A leucine with a lysine and two arginines for neighbors marks one helix of FecR, the iron dicitrate transport regulator from Sphingomonadaceae, where it makes a greasy spot amid positive charge. This protein is the target, and the binder is a nanobody.

Target sequence, possibly a single domain of the protein: MTDQLPPRVFRRRGRRALRRMTDRQRAIFWAIRLEEISYPELAERHGISADEVQAEFAAALKIFLRTLREPDPSWQRLWPW

Starting nanobody: EVQLVESGGGLVQPGRSLTLSCAASGFTISNEILGWYRQAPGKQRELVAVIDGSITLYADSVKGRFTISRDNAKNSIYLQMNSLRPEDTALYYCAIFHDEGGGGYAKNYKDYWGQGTQVTVSS

A model of the two together, with the target as the first chain:
């Protein structure tokens, strides 16, 4: 997780990032970052190679980081949830 | 031609520090997502750290001990590794994750990888 953003902003932008991912990317991102599930187990679950799991995770991470950099629309700063 | 060359690995005692460097050529890193991965013998490759602008992410196992940074003028990426442990022993790779479409969509990314530099932490 990044330490540069206030927690409320991080959660808001994090939710937006998750919405931009494909279902597979979101599942893999969640499993690796929060559940510490291994690449071989994820490869089995999704019917892809471990290299493909890594590619999907890297892609999800790219979406996550890019989205964290985007400024919020002004109405979202006034709307804390 | 894109090339990533890692350096700074070596054999060190537990508790010591190392700084890894990654020099990029054929590509300007200033607007790219940059990362470090590692692979220990018999294990899969794992994410260590990623930087995109001023935003960083770390694997939980290295948070508080490792710091990723970049120097756009030198077109280089760094990993400062403090309080090294035997479980940090691995081949360390730097990577650039380039968004060919510019929209942040996963299908448009092309990844570039170095050959790796070995870090061995042993007494």
């Amino acid at each position: 997780m990044t330490d540069q953003l206030p927690p409320r902003v991080f959660r808001r932008r994090g939710r937006r990032a998750l919405r931009r991912m494909t279902d597979r990317q979101r599942a893999i991102f969640w499993a690796i970052r929060l559940e510490e599930i291994s690449y071989p187990e994820l490869a089995e679950r999704h019917g892809i190679s471990a290299d493909e799991v890594q590619a999907e995770f890297a892609a999800a991470l790219k979406i996550f980081l890019r989205t964290l950099r985007e400024p919020d629309p002004s109405w979202q700063r006034l709307w804390p949830w | 031609e894109v090339q990533l060359v890692e350096s700074g690995g070596g054999l060190v005692q537990p508790g010591r520090s190392l700084t890894l460097s990654c020099a990029a050529s054929g590509f300007t890193i200033s607007n790219e997502i940059l990362g470090w991965y590692r692979q220990a013998p018999g294990k899969q490759r794992e994410l260590v750290a990623v930087i995109d602008g001023s935003i960083t992410l770390y694997a939980d196992s290295v948070k508080g001990r490792f710091t990723i940074s970049r120097d756009n003028a030198k077109n280089s990426i760094y990993l400062q590794m403090n309080s090294l442990r035997p479980e940090d022993t691995a081949l360390y790779y730097c990577a650039i994750f380039h968004d060919e479409g510019g929209g942040g969509y996963a299908k448009n990314y092309k990844d570039y990888w170095g050959q790796g530099t070995q870090v061995t932490v042993s007494s």

Every structure and binding outcome here comes from a computational prediction, and none is measured. Residues are numbered sequentially along each chain, without an antibody numbering scheme. Mutations are always in the nanobody, and each mutant is compared with the reference, the best design so far. The first reference is the starting nanobody, which the prediction cannot place on the target with confidence.

D52T/G104K removes a negative charge from CDR2 and adds a positive one to CDR3, at positions with no assignable contacts. The mutant comes out behind in the prediction. Its placement is also uncertain, so contacts cannot explain the loss, and the reference stays.

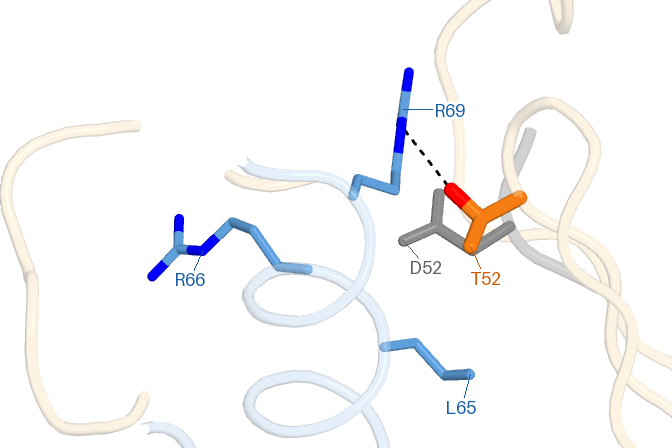
D52T is shown near target L65, R66 and R69, with the old side chain in gray, the new one in orange and target residues in blue. Throughout, dashed lines are the polar contacts of just the one model drawn; the text counts only contacts that most of the models share.

I55V/Y109E shortens a CDR2 isoleucine and trades a CDR3 aromatic ring for an acid, neither with a known partner. The pair is predicted to be harmful and is dropped. No dependable binding mode appears, and the two effects cannot be separated.

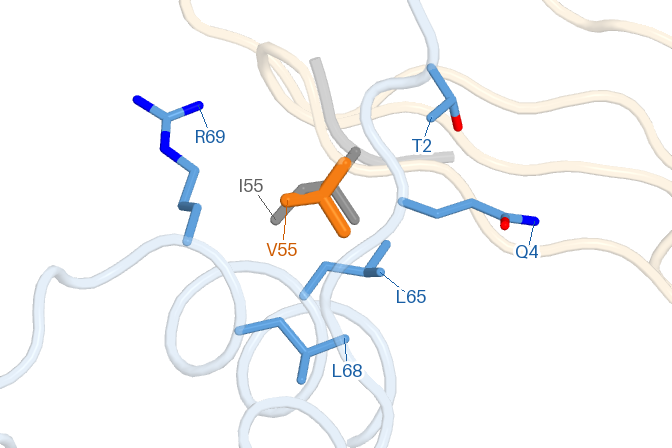
I55V is shown with target T2, Q4, L65, L68 and R69.

I33V trims one carbon from a CDR1 side chain whose contacts are undefined. On the starting background, this is expected to hurt. The valine has no reliable contacts either, so the cause remains open and I33 stays.

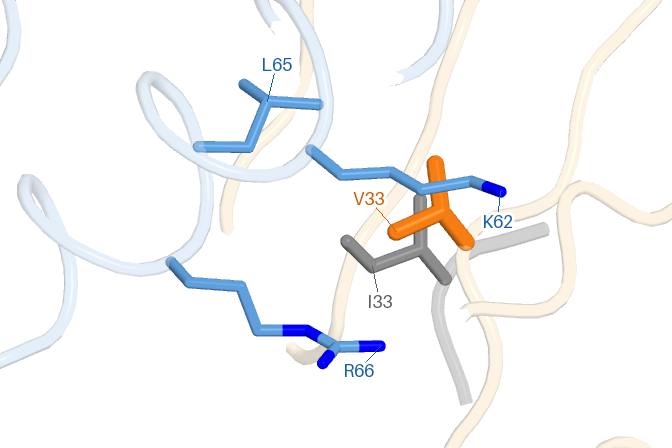
I33V appears beside target K62, L65 and R66.

N31Y/A59E puts a large ring in CDR1 and an acid in CDR2, where neither original residue has an established partner. The mutant is predicted to bind more weakly and is set aside. Its docking is too uncertain to suggest why.

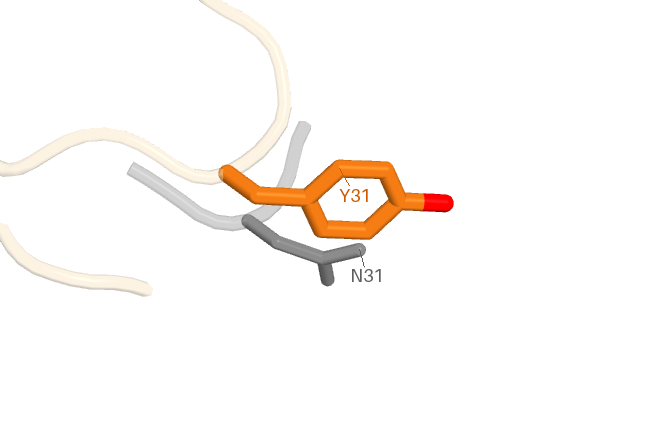
N31Y is shown with no target residue close enough to be drawn.

I55Q/Y58R makes CDR2 more polar at two positions without trustworthy contacts. The reference comes out ahead in the prediction. Losing hydrophobic surface could be the cost, but the mutant offers no settled complex against which to check that.

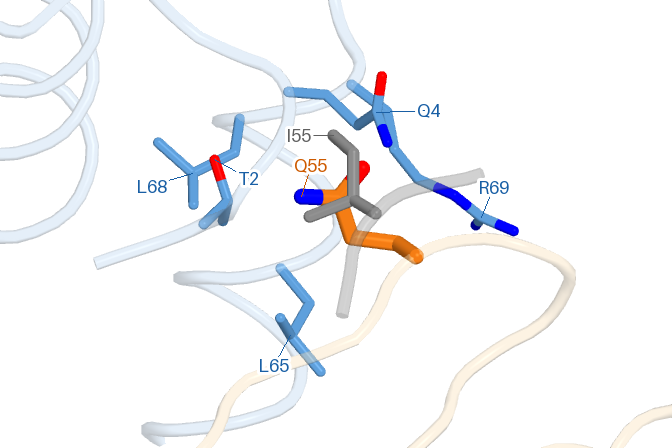
I55Q is drawn with target T2, Q4, L65, L68 and R69.

I55H/A106L brings an imidazole into CDR2 and enlarges a CDR3 alanine, again with no defined contacts to start from. These mutations are expected to hurt and are not kept. The nanobody's position remains unresolved.

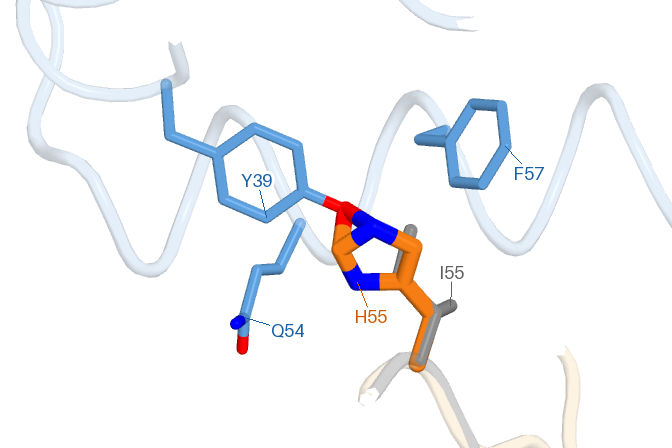
I55H is shown near target Y39, Q54 and F57, with the reference laid onto the mutant's pose.

E32D/F97E shortens a CDR1 acid and turns a CDR3 phenylalanine into another acid. What the old residues touch is unknown. The prediction puts this mutant behind the reference, with no credible interface to account for the difference.

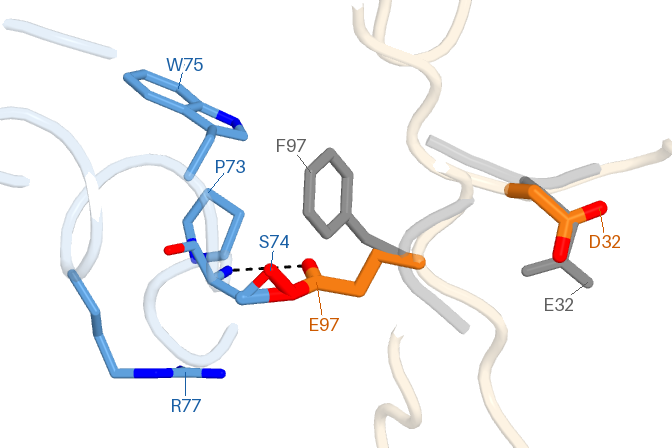
F97E and E32D are shown with target P73, S74, W75 and R77, with the reference laid onto the mutant's pose.

N31D/G53R adds an acid to CDR1 and replaces a CDR2 glycine with arginine, at positions lacking assigned partners. The pair is predicted to be harmless, though without benefit. Placement is still doubtful, and the starting design remains the reference.

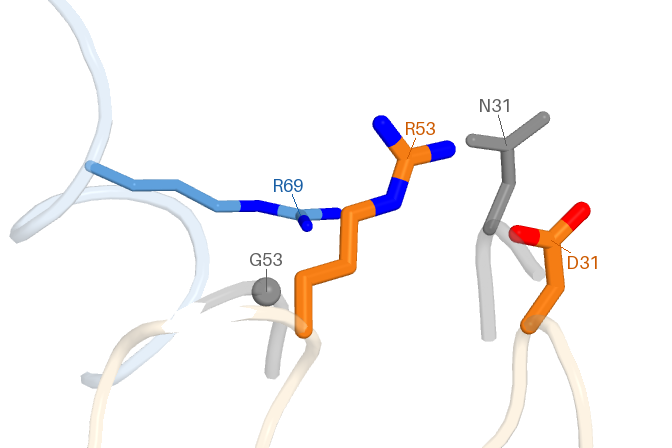
N31D and G53R are drawn with target R69.

G104T/D111I replaces a glycine and an aspartate in CDR3, neither with defined contacts, by branched side chains. The mutant comes out ahead in the prediction and becomes the reference. The nanobody now takes a definite position: T104 makes a backbone hydrogen bond with target Q25 and rests on target I63, while I111 lies against target Q54 and A58. An isoleucine plausibly suits that uncharged patch better than an aspartate, which is costly to strip of water. Threonine may also steady the loop, and this pair alone cannot divide the credit.

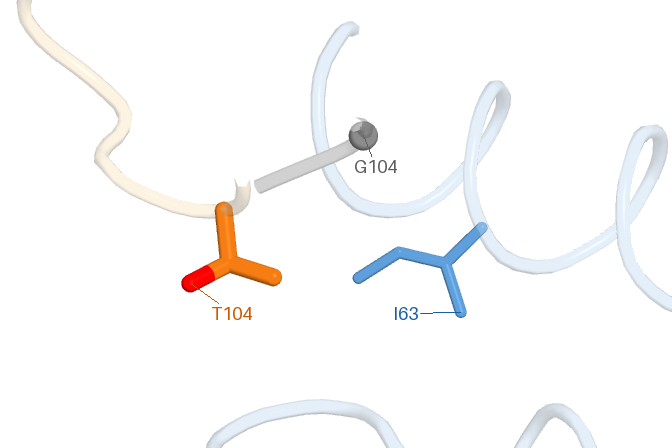
G104T is shown beside target I63, with the previous reference laid onto the mutant's pose.

N31S/I55N alters N31, which has a backbone hydrogen bond with target R66, and I55, which leans on target L5 and R69. The mutant is predicted to bind far more weakly and is discarded. It no longer docks convincingly. Asparagine may be a poor substitute for a hydrophobic contact, although the serine could contribute too.

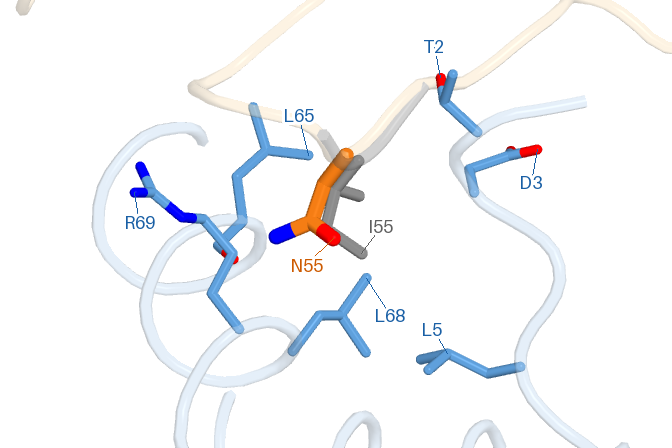
I55N is laid onto the reference's pose, near target residues including L5, L65, L68 and R69.

F97H changes the CDR3 ring that sits against target F57, A58 and L61. This mutation is predicted to be helpful and is carried forward. H97 only grazes target A58 and L61; elsewhere, nanobody K63 meets target M1, and nanobody T56 loses its hydrogen bond to target D3. Less local contact does not readily explain a gain. Perhaps the smaller, more polar ring lets the surrounding loops settle better.

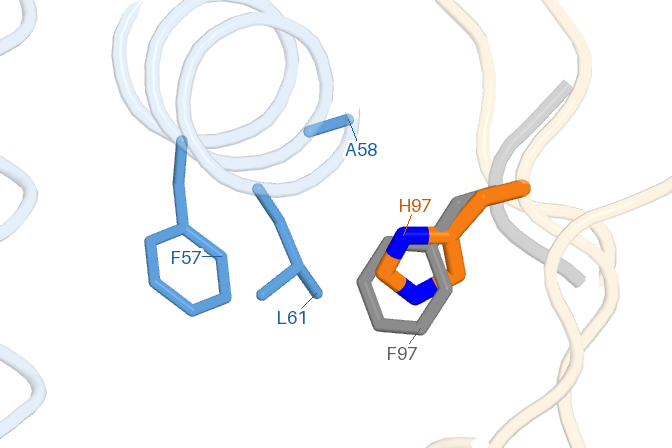
F97H is shown against target F57, A58 and L61.

V50R/Y109G replaces a valine touching target L65 and a tyrosine spread over target A55, A58, A59 and K62. The mutant falls far behind in the prediction, leaving the reference unchanged. No reliable complex remains. Either mutation could be responsible, since one puts a bulky charge against a leucine and the other removes the ring covering an alanine-rich surface.

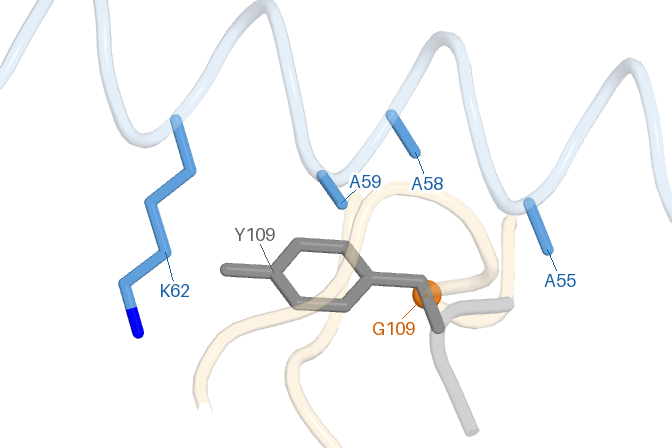
Y109G is laid onto the reference's pose beside target A55, A58, A59 and K62.

I33D/D52R changes I33, which contacts target K62 and L65, and D52, which nestles against target L65, R66 and R69 and forms salt bridges with the arginines. The combination is expected to hurt badly and is not kept. The docking becomes uncertain. Likely causes are repulsion between R52 and the target arginines, and an acid at position 33 crowding target L65.

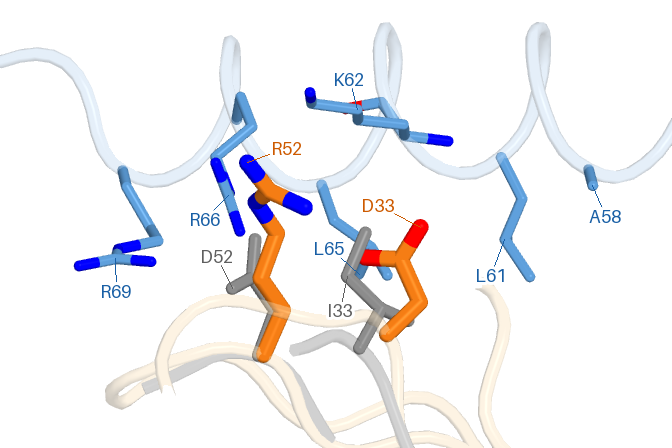
D52R and I33D are laid onto the reference's pose with target A58, L61, K62, L65, R66 and R69.

D52Q alone swaps that aspartate, the partner of target R66 and R69, for a longer, neutral amide. Predicted binding is much weaker, so D52 stays. The mutant has no dependable placement. Because this happens without adding a positive charge, the short acid itself appears to matter, most likely through its salt bridges.

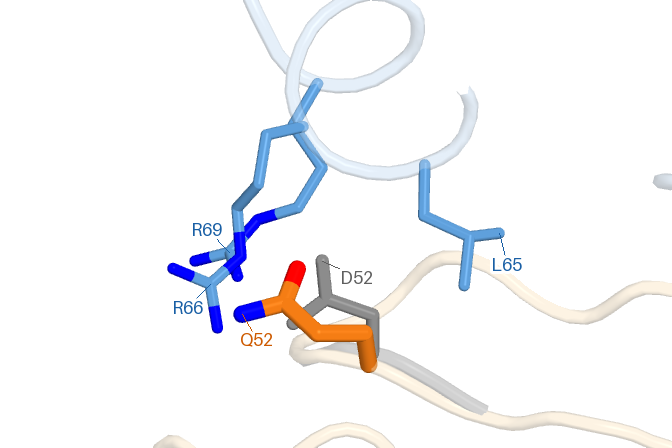
D52Q is laid onto the reference's pose near target L65, R66 and R69.

I55V/T104G shortens I55, now against target R69, and restores glycine in place of T104, which in this reference only brushes target I63. The prediction is essentially unchanged, and the reference is retained. V55 reaches target L68 and R69, while G104 skims target Q25 and A59. Other contacts shift, with nanobody Y37 gaining a hydrogen bond to target Q54 and nanobody D99 losing its packing against target K62. The complex survives without threonine, hinting that D111I mattered more in the earlier pair, though the background now differs.

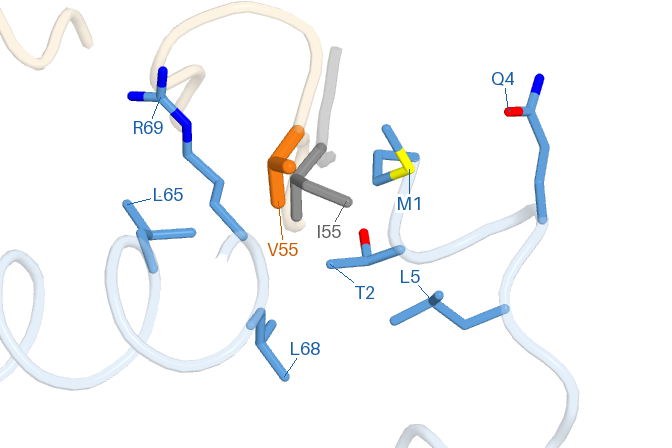
I55V is shown among target M1, T2, Q4, L5, L65, L68 and R69.

I33V/Y109F trims the isoleucine on target K62 and L65 and removes the hydroxyl from the tyrosine over target A55, A58, A59 and K62. This mutant is predicted to bind more tightly and takes over as the reference. V33 keeps target K62, and F109 keeps target A58, A59 and K62. In the nanobody framework, Y37 gains a hydrogen bond to target Q54, Q44 meets target P40 and L47 meets target F57, while some contacts with the target's N-terminus disappear. The smaller side chains may let the framework sit closer. I33V alone was unfavorable on the starting design, but that background is too different to give Y109F the credit.

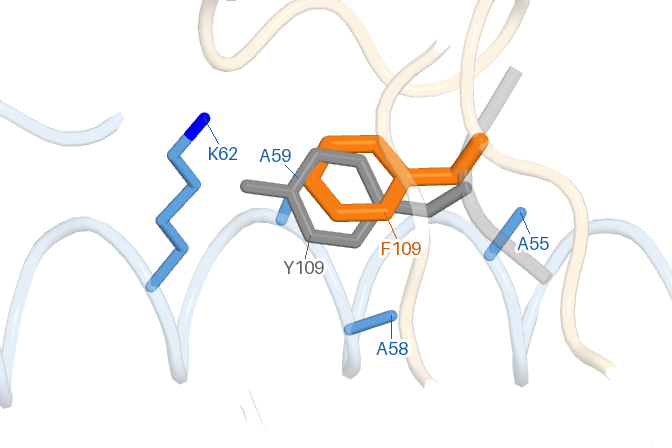
Y109F is drawn over target A55, A58, A59 and K62.

I111L moves the branch point of the side chain lying on target Q54 and A58. The change is predicted to be harmful, and I111 stays. Leucine touches the same residues, but nanobody L57 loses target F10 and L65, and nanobody T104 loses its backbone hydrogen bond with target Q25. New contacts with target M1, Q4 and Y39 apparently do not compensate. The altered shape may nudge the whole nanobody.

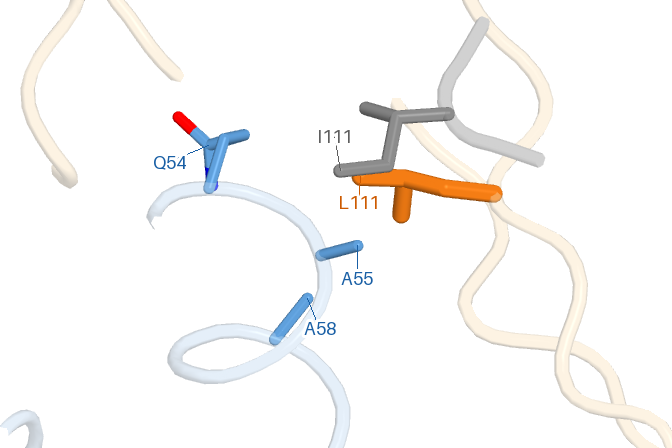
I111L appears next to target Q54, A55 and A58.

V50E/S54Y replaces the valine seated on target L61 and L65 and a serine in glancing contact with target M1 and T2. The mutant comes out far behind in the prediction and is dropped. It cannot be placed reliably. Burying an acid against leucines is a plausible cause, consistent with the V50R mutant, though neither charge is tested alone.

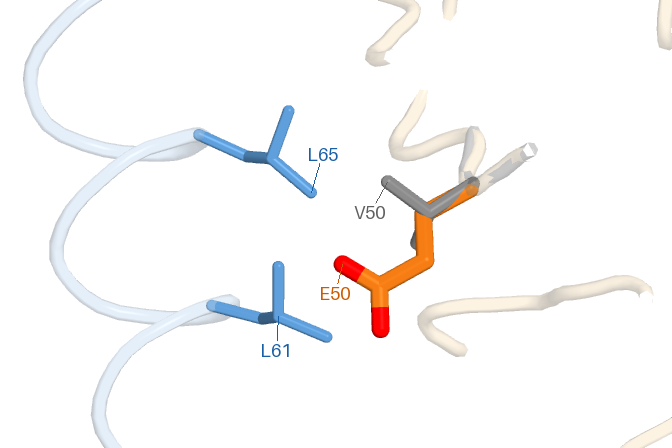
V50E is laid onto the reference's pose beside target L61 and L65.

D52W/T56Q replaces the aspartate that touches target L65 and pairs with target R66 and R69, along with a threonine that just reaches target T2. The pair is expected to hurt greatly, and the reference stands. W52 lies against target L65, R66 and R69, and Q56 makes a backbone hydrogen bond with target T2. The salt bridges are gone, however, as are the links from nanobody N31, Y37 and L47 to target R66, Q54 and F57, respectively. Bulk at position 52 seems unable to stand in for charge.

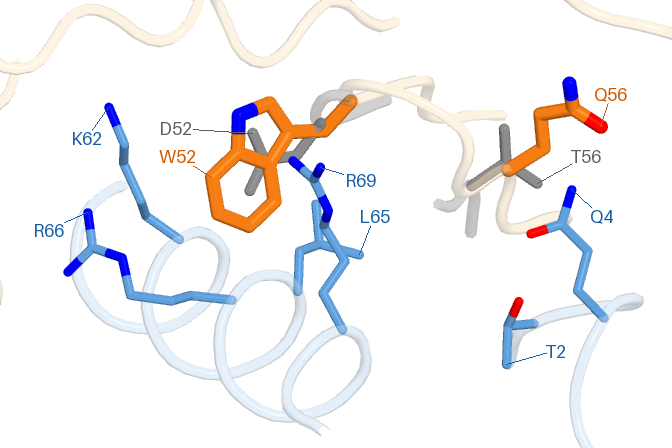
D52W and T56Q are shown with target T2, Q4, K62, L65, R66 and R69.

The best design overall carries I33V/F97H/G104T/Y109F/D111I. It comes out far ahead of the start in the prediction, and its interface is modelled with moderate confidence.

Final nanobody: EVQLVESGGGLVQPGRSLTLSCAASGFTISNEVLGWYRQAPGKQRELVAVIDGSITLYADSVKGRFTISRDNAKNSIYLQMNSLRPEDTALYYCAIHHDEGGGTYAKNFKIYWGQGTQVTVSS

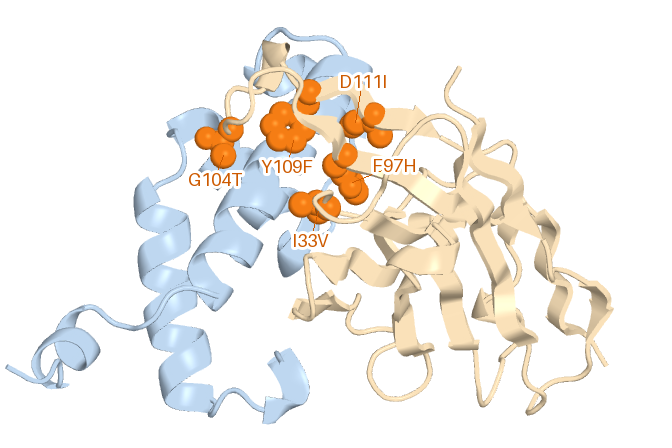
The whole final complex shows the target in pale blue and the nanobody in pale orange, with side chains that differ from the start as orange spheres.

The predictions favor a binder that follows the target helix from Q54 to R69 and matches its changing chemistry. At the basic end, the clearest preference is an aspartate at nanobody position 52, facing target R66 and R69. Nanobody D99 makes a similar pairing with target K62, though it is never varied. Beside these charges, the hydrophobic nanobody residues L47, V50, I55 and L57 cover a strip formed by target F57, L61, F64, L65 and L68.

Around target A58, the predictions favor uncharged, closely fitting CDR3 side chains: isoleucine over leucine at 111, histidine over phenylalanine at 97, and an aromatic ring at 109. The evidence for nanobody V33, T104 and F109 is less direct, because each arrives with another mutation. The changes to avoid are removing or reversing the charge at 52 and, judging from paired mutations, putting a charge at 33 or 50, making 55 polar, or stripping the ring from 109.